# Fitting a helical minibinder to a mycobacterial HAD family hydrolase

This site on a HAD family hydrolase from Mycobacteriaceae mixes exposed aromatic rings with acidic and basic side chains. The chemical problem is to cover the greasy parts while leaving nearby charges with either a partner or access to water.

Target sequence: MSALRNSFWWDRADRAPHLEAVIFSLDAVLADPRADERPLAEAVWDLHCSGIRVAVVTGGHWQSVQRPVRDLLGDGAVEVLITGDEVNRPKPDPEVYRQALWQLGVRAADAIAVEDTAPGLRAAVGAGLTTVVVTTTRTAGNDFAGAAAVLPGYRHLSETRCRGLVLGAQRLSA

Starting binder, 68 residues in three helices: MSEALREVLEAVRRYLEKGGSSEDFRELARLTNEAFRRSGGKYTSHEYFEIFEEAAEIALAEARRRAA

All structures and binding changes here are computed by a model, and none is measured. Each variant is built on the best design so far, called the reference, and compared with it. Swaps are always in the binder, and the partners they touch belong to the target.

## Helix 1 and the rim of the site

The first variant swaps Tyr15 to Glu and Arg64 to Leu. The tyrosine grazes target Trp9 and Arg12, and the arginine grazes Ala3. Predicted affinity is far lower, and no reliable pose emerges. Such light contacts explain little, though trading a ring for a charge beside Trp9 may contribute.

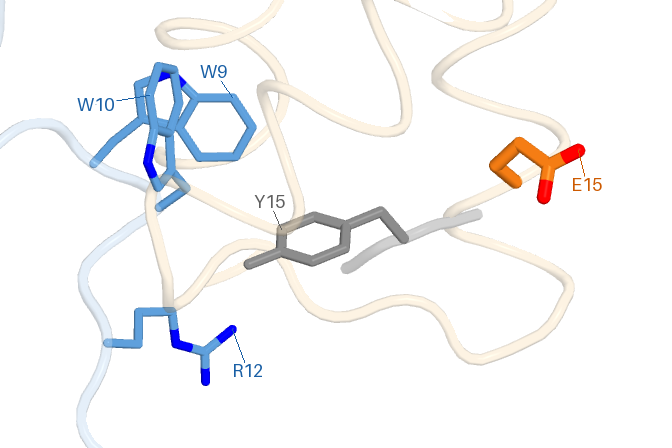
Tyr15 to Glu, overlaid on the reference pose near Trp9, Trp10 and Arg12, with the old side chain gray, the new one orange and target residues blue. Throughout, dashed lines are the polar contacts of just the one model drawn; only those that persist from model to model count as bonds in the text.

Next, Tyr15 to Phe is paired with Glu53 to Pro, where the glutamate only brushes target Met1. The result is much lower predicted affinity, with no dependable placement. Proline lacks the amide hydrogen a helix needs and may distort helix 3, although the lost tyrosine hydroxyl could also matter.

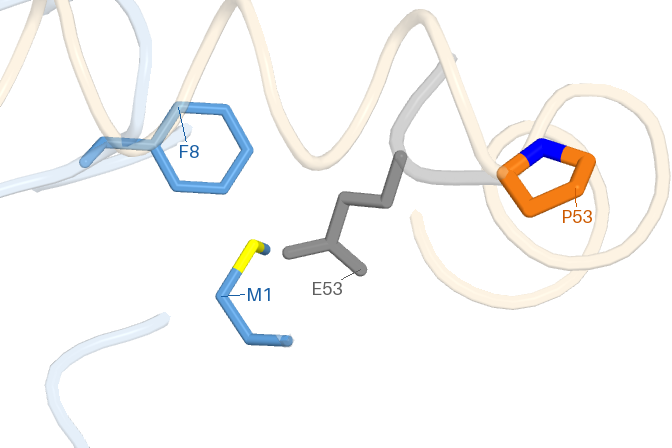
Glu53 to Pro, overlaid on the reference pose near target Met1 and Phe8.

## Helix 3 and its surroundings

Thr32 to Val and Phe49 to Val change two neighbors of target Trp102. The threonine hydrogen-bonds to it and rests against it, while the phenylalanine lies on Arg98, Gln99 and Trp102. Predicted affinity falls sharply, and the complex is uncertain. Either the missing hydroxyl or the much smaller side chain at 49 could be responsible.

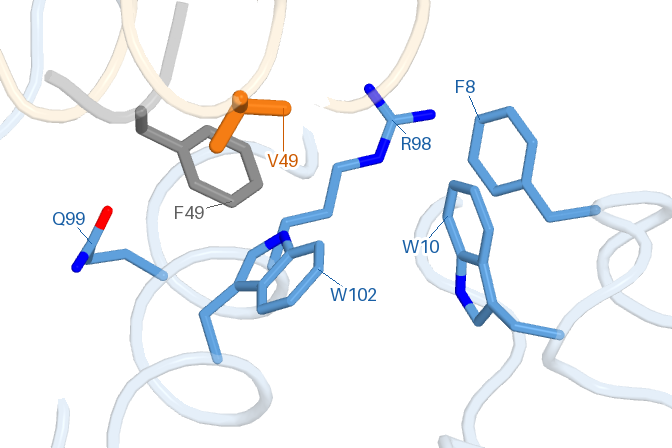
Phe49 to Val, with target Phe8, Trp10, Arg98, Gln99 and Trp102.

Another variant combines His46 to Ser with Glu50 to Arg. The histidine contacts target Val87 and Asn88 and shares a backbone hydrogen bond with Glu86; the glutamate just reaches Asn88. Predicted affinity is higher, and this becomes the reference. Ser46 hydrogen-bonds to Asn88, which Arg50 touches only lightly. A small polar residue may fit this loop more easily, but the two swaps cannot be separated.

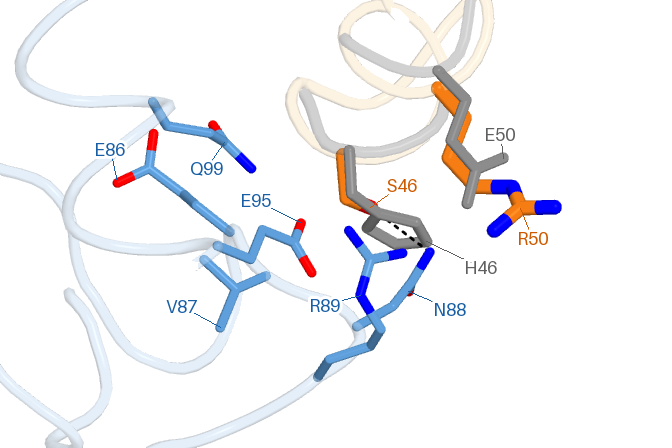
His46 to Ser and Glu50 to Arg, beside target Glu86, Val87, Asn88 and Arg89.

Gly20 to Thr comes with Glu53 to Tyr. The loop glycine skims target Arg12, and in this reference Glu53 forms a salt bridge with Arg89. The pair gives far lower predicted affinity. Thr20 still skims Arg12, while Tyr53 lies against Phe8 and Arg98 and hydrogen-bonds to the latter. Binder Ser45 gains a hydrogen bond to Gln103, but Phe36 leaves Trp102. The new contacts may not repay the lost salt bridge, or threonine may strain the loop.

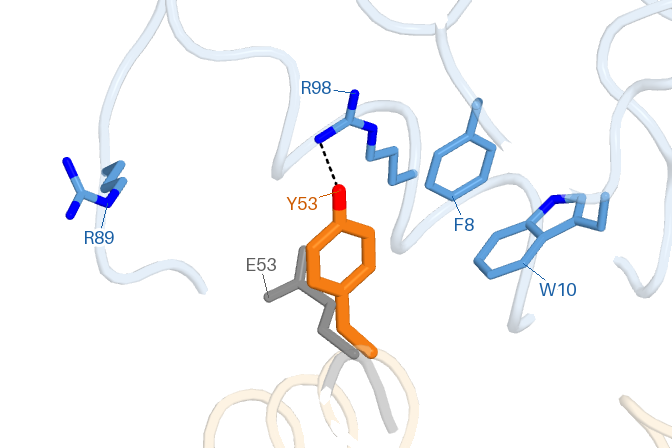
Glu53 to Tyr, with target Phe8, Trp10, Arg89 and Arg98.

Ala56 to Gly removes a methyl group that has no consistent target partner in the reference. Predicted affinity comes out higher, so the glycine is carried forward. Gly56 grazes target Trp9, and binder Ser21 now rests on Asp14. Glycine usually destabilizes a helix, but here it may allow a closer approach to Trp9; the contacts alone do not settle this.

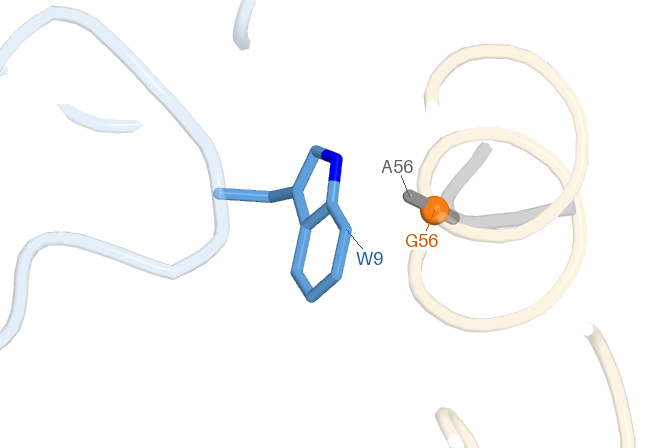
Ala56 to Gly, next to target Trp9.

## The tryptophan patch and the charges around it

Arg26 to Asn and Phe49 to Gln are tried together. The arginine pairs with target Glu20 while sitting near the like charges of Arg15 and Arg53. The phenylalanine now contacts Trp10, Glu95, Arg98, Gln99 and Trp102. Predicted affinity drops steeply, with no credible pose. Losing a salt bridge and putting a polar amide in place of a packed ring are both plausible costs.

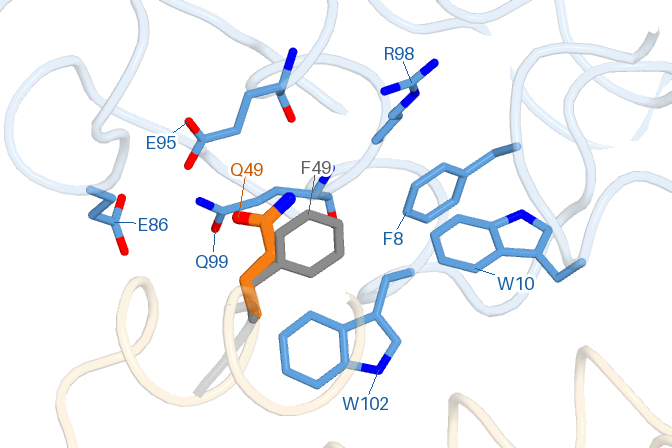
Phe49 to Gln, overlaid on the reference pose among target Trp10, Glu95, Arg98, Gln99 and Trp102.

Tyr15 to Glu returns, now with Arg26 to Lys. In this reference the tyrosine lies against target Trp9 and Trp10 and hydrogen-bonds to the Trp10 backbone, while Arg26 pairs with Glu20. Much lower predicted affinity follows, and the binder's position is unresolved. Lysine keeps the positive charge, which casts suspicion on the lost ring, though arginine's shape may matter too.

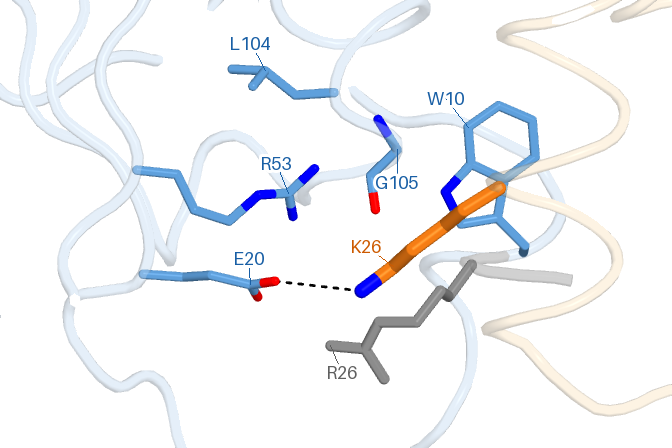
Arg26 to Lys, with target Trp10, Glu20 and Arg53.

Ser46 to Arg changes a residue resting on target Val87, and Phe49 to Ile changes the ring between Trp10, Arg98 and Trp102. For this pair, predicted affinity is far lower and no convincing complex forms. Arginine may crowd the loop near target Arg89, and isoleucine, branched close to the backbone, may fill the ring's space poorly.

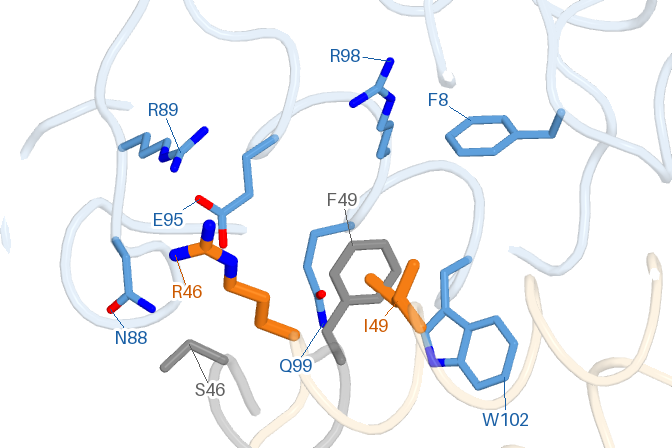
Phe49 to Ile and Ser46 to Arg, with target Asn88, Arg89, Arg98, Gln99 and Trp102.

Ala29 to Gly accompanies Ser45 to Asp. The alanine sits against target Trp102, and the serine lightly touches Glu86, Gln99, Trp102 and Gln103. Predicted affinity is again much lower, without a trustworthy pose. Aspartate would put a negative charge beside Glu86, while glycine removes a methyl from the tryptophan and may loosen helix 2.

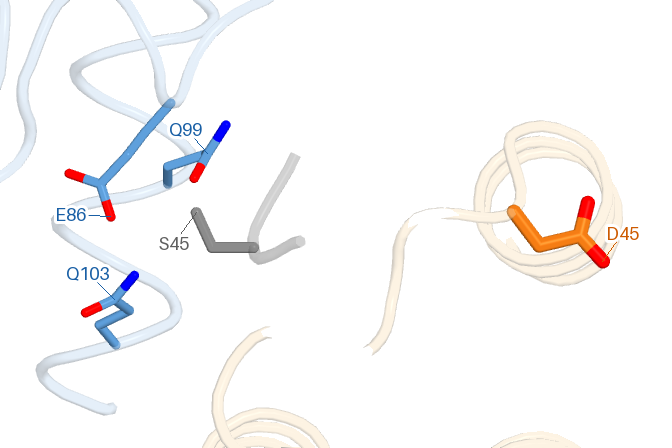
Ser45 to Asp, overlaid on the reference pose near target Glu86, Gln99 and Gln103.

Helix 2 takes Phe25 to Tyr and Asn33 to His. The phenylalanine covers target Trp10, Gly105, Val106 and Arg107; the asparagine contacts Trp102 and hydrogen-bonds to its backbone. Predicted affinity is lower. His33 keeps those interactions and adds Gln103, but Tyr25 loses Trp10. Binder Gly20 and Ser22 gain hydrogen bonds to Arg107 and Asp110, while contacts from Ser21 and Ser22 to Asp14 and Arg15 are lost. This suggests that the added bulk shifts this end of the binder.

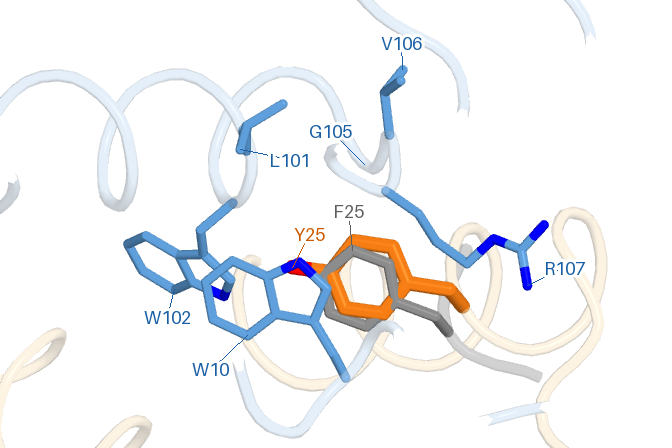
Phe25 to Tyr, with target Trp10, Gly105, Val106 and Arg107.

Phe49 to Leu is made alone, at the ring touching target Trp10, Glu95, Arg98, Gln99 and Trp102. Predicted affinity is essentially unchanged, and the reference stays. Leucine keeps Arg98, Gln99 and Trp102 but gives up the others. Elsewhere, binder Gly20, Thr32 and Ser45 gain contacts as Tyr15, Ser21 and Ser22 lose some. A nonpolar side chain of suitable shape apparently suffices here, even without a ring.

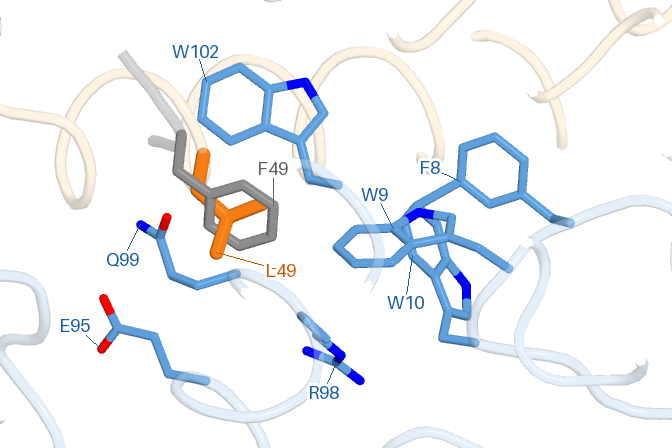
Phe49 to Leu, with target Trp10, Glu95, Arg98, Gln99 and Trp102.

Phe25 to Glu and Arg26 to Ser replace the ring on target Trp10 and Val106 and the partner of Glu20. A large fall in predicted affinity results, leaving no well-defined pose. The variant places a carboxylate on a largely nonpolar patch and removes a salt bridge, and either could account for the loss.

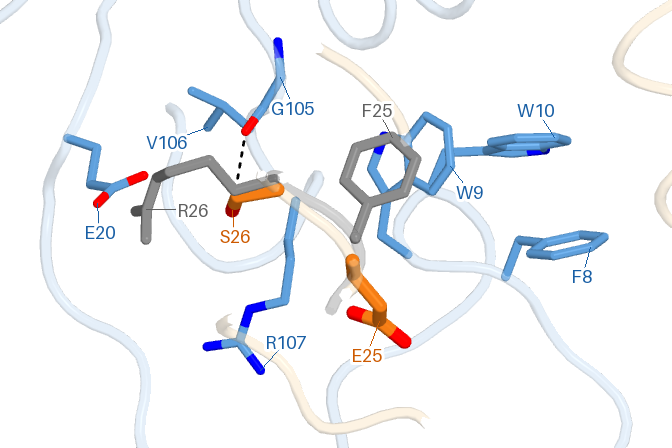
Phe25 to Glu and Arg26 to Ser, with target Trp10, Glu20, Val106 and Arg107.

## Along the faces of helices 2 and 3

Ser45 to Lys is joined by Phe52 to Leu. The serine has only glancing contacts around target Glu86, and the phenylalanine lies against Trp9, Trp10 and Trp102. Predicted affinity is higher, and both swaps enter the reference. Lys45 forms a salt bridge with Glu86 and runs along Gln99 and Gln103. Leu52 keeps Trp102 and hydrogen-bonds to Trp9 through its backbone. Binder Gly20 and Ser46 add backbone hydrogen bonds to Arg107 and Asn88, and Phe49 reaches Phe8. Charge pairing and a closer fit may both contribute.

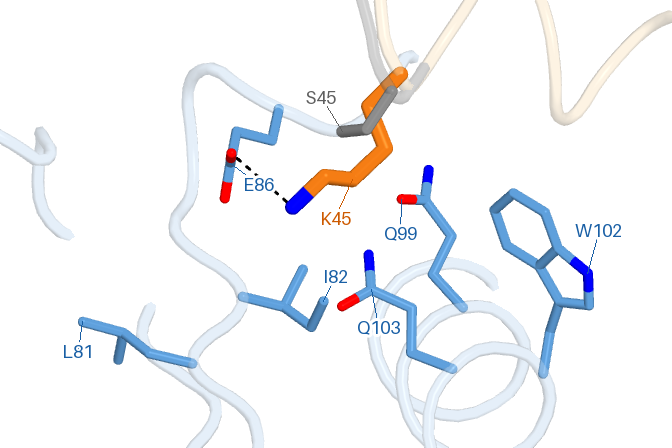
Ser45 to Lys, with target Glu86, Gln99, Trp102 and Gln103.

Glu53 to Arg is combined with Gly56 to Ala. The glutamate rests on target Phe8 and pairs with Arg89, while the glycine grazes Trp9. Predicted affinity is far lower, and the pose becomes unreliable. The charge reversal probably turns attraction to Arg89 into repulsion, and it comes with the return of a methyl whose removal helped earlier.

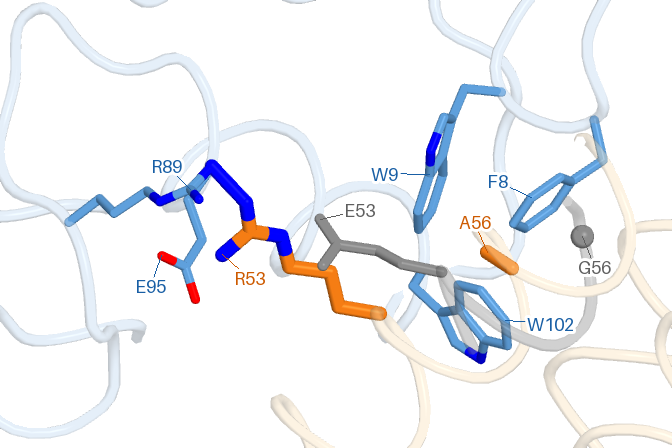
Glu53 to Arg and Gly56 to Ala, with target Phe8, Trp9 and Arg89.

Leu28 to Ile, on its own, reshapes a side chain lying against target Trp9. The model predicts much lower affinity and finds no secure placement. Since the two residues are isomers, shape is the likely cause: branching nearer the backbone may spoil the fit to Trp9 or the packing of the binder's own helices.

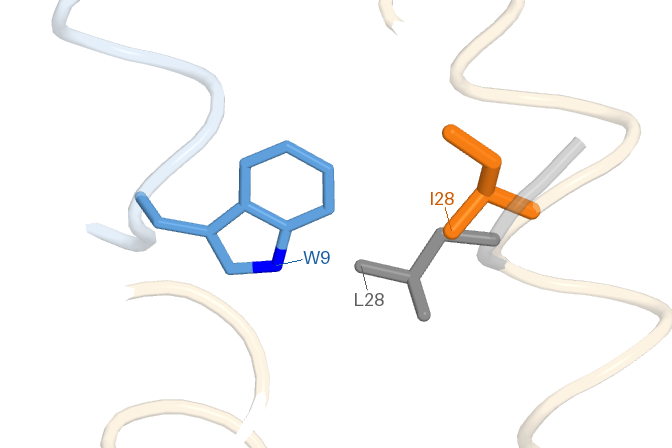
Leu28 to Ile, next to target Trp9.

Ala29 to Tyr and Phe49 to Ala exchange small and large residues around target Trp102. Both touch it, and Phe49 also reaches Phe8, Trp10, Glu95, Arg98 and Gln99. Predicted affinity ends up far lower, with no settled complex. Tyrosine may collide with the tryptophan, while alanine would leave a cavity.

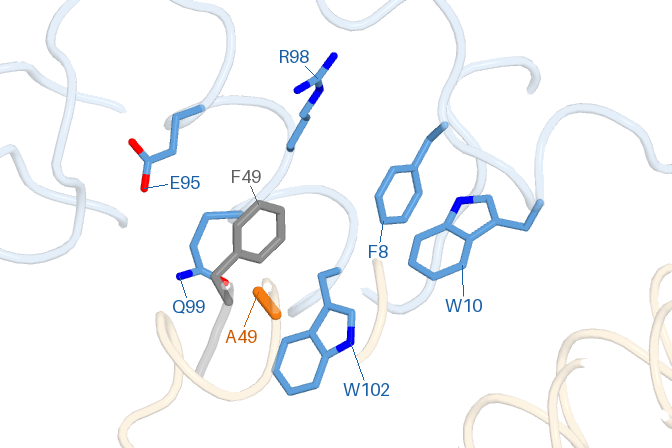
Phe49 to Ala, with target Phe8, Trp10, Arg98, Gln99 and Trp102.

Phe25 to Arg and Phe49 to Tyr alter the ring spanning target Trp10 to Arg107 and the ring beside Arg98 and Trp102. Predicted affinity falls a long way, and the pose is uncertain. Arginine would bring a like charge toward Arg107, and the tyrosine hydroxyl may lack room or a partner.

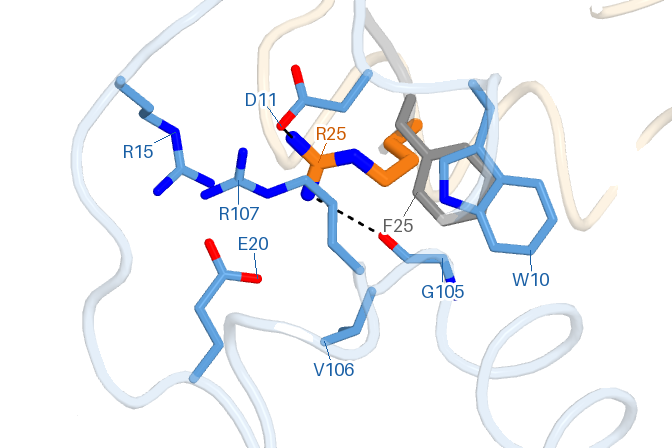
Phe25 to Arg, with target Trp10, Arg15, Val106 and Arg107.

## What the target wants

The best design carries Ser45 to Lys, His46 to Ser, Glu50 to Arg, Phe52 to Leu and Ala56 to Gly. Its interface is modelled with confidence, and its predicted affinity is far higher than at the start.

Best design: MSEALREVLEAVRRYLEKGGSSEDFRELARLTNEAFRRSGGKYTKSEYFRILEEAGEIALAEARRRAA

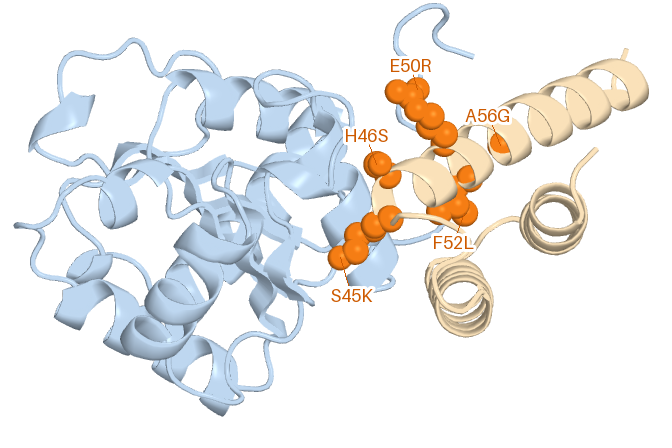
The whole final complex, with the target pale blue, the binder pale orange and side chains that differ from the start as orange spheres.

The predictions favor close, mostly nonpolar packing around the target's tryptophans. Binder Tyr15 and Leu28 cover Trp9, Phe25 covers Trp10 and Val106, and Ala29, Phe36, Tyr48, Phe49 and Leu52 surround Trp102, with hydrogen bonds from Thr32 and Asn33. Position 49 accepts phenylalanine or leucine, position 28 prefers leucine to isoleucine, and position 56 prefers glycine to alanine.

Around that core, the favored design pairs binder Arg26 with target Glu20, Lys45 with Glu86 and Glu53 with Arg89, and keeps a small polar Ser46 against the loop at Asn88. The predictions discourage charges in place of the rings at 15 and 25, an acid at 45, a base or proline at 53, and small or polar residues at 49. These warnings come from paired swaps, so each is less certain than the preferences tested alone.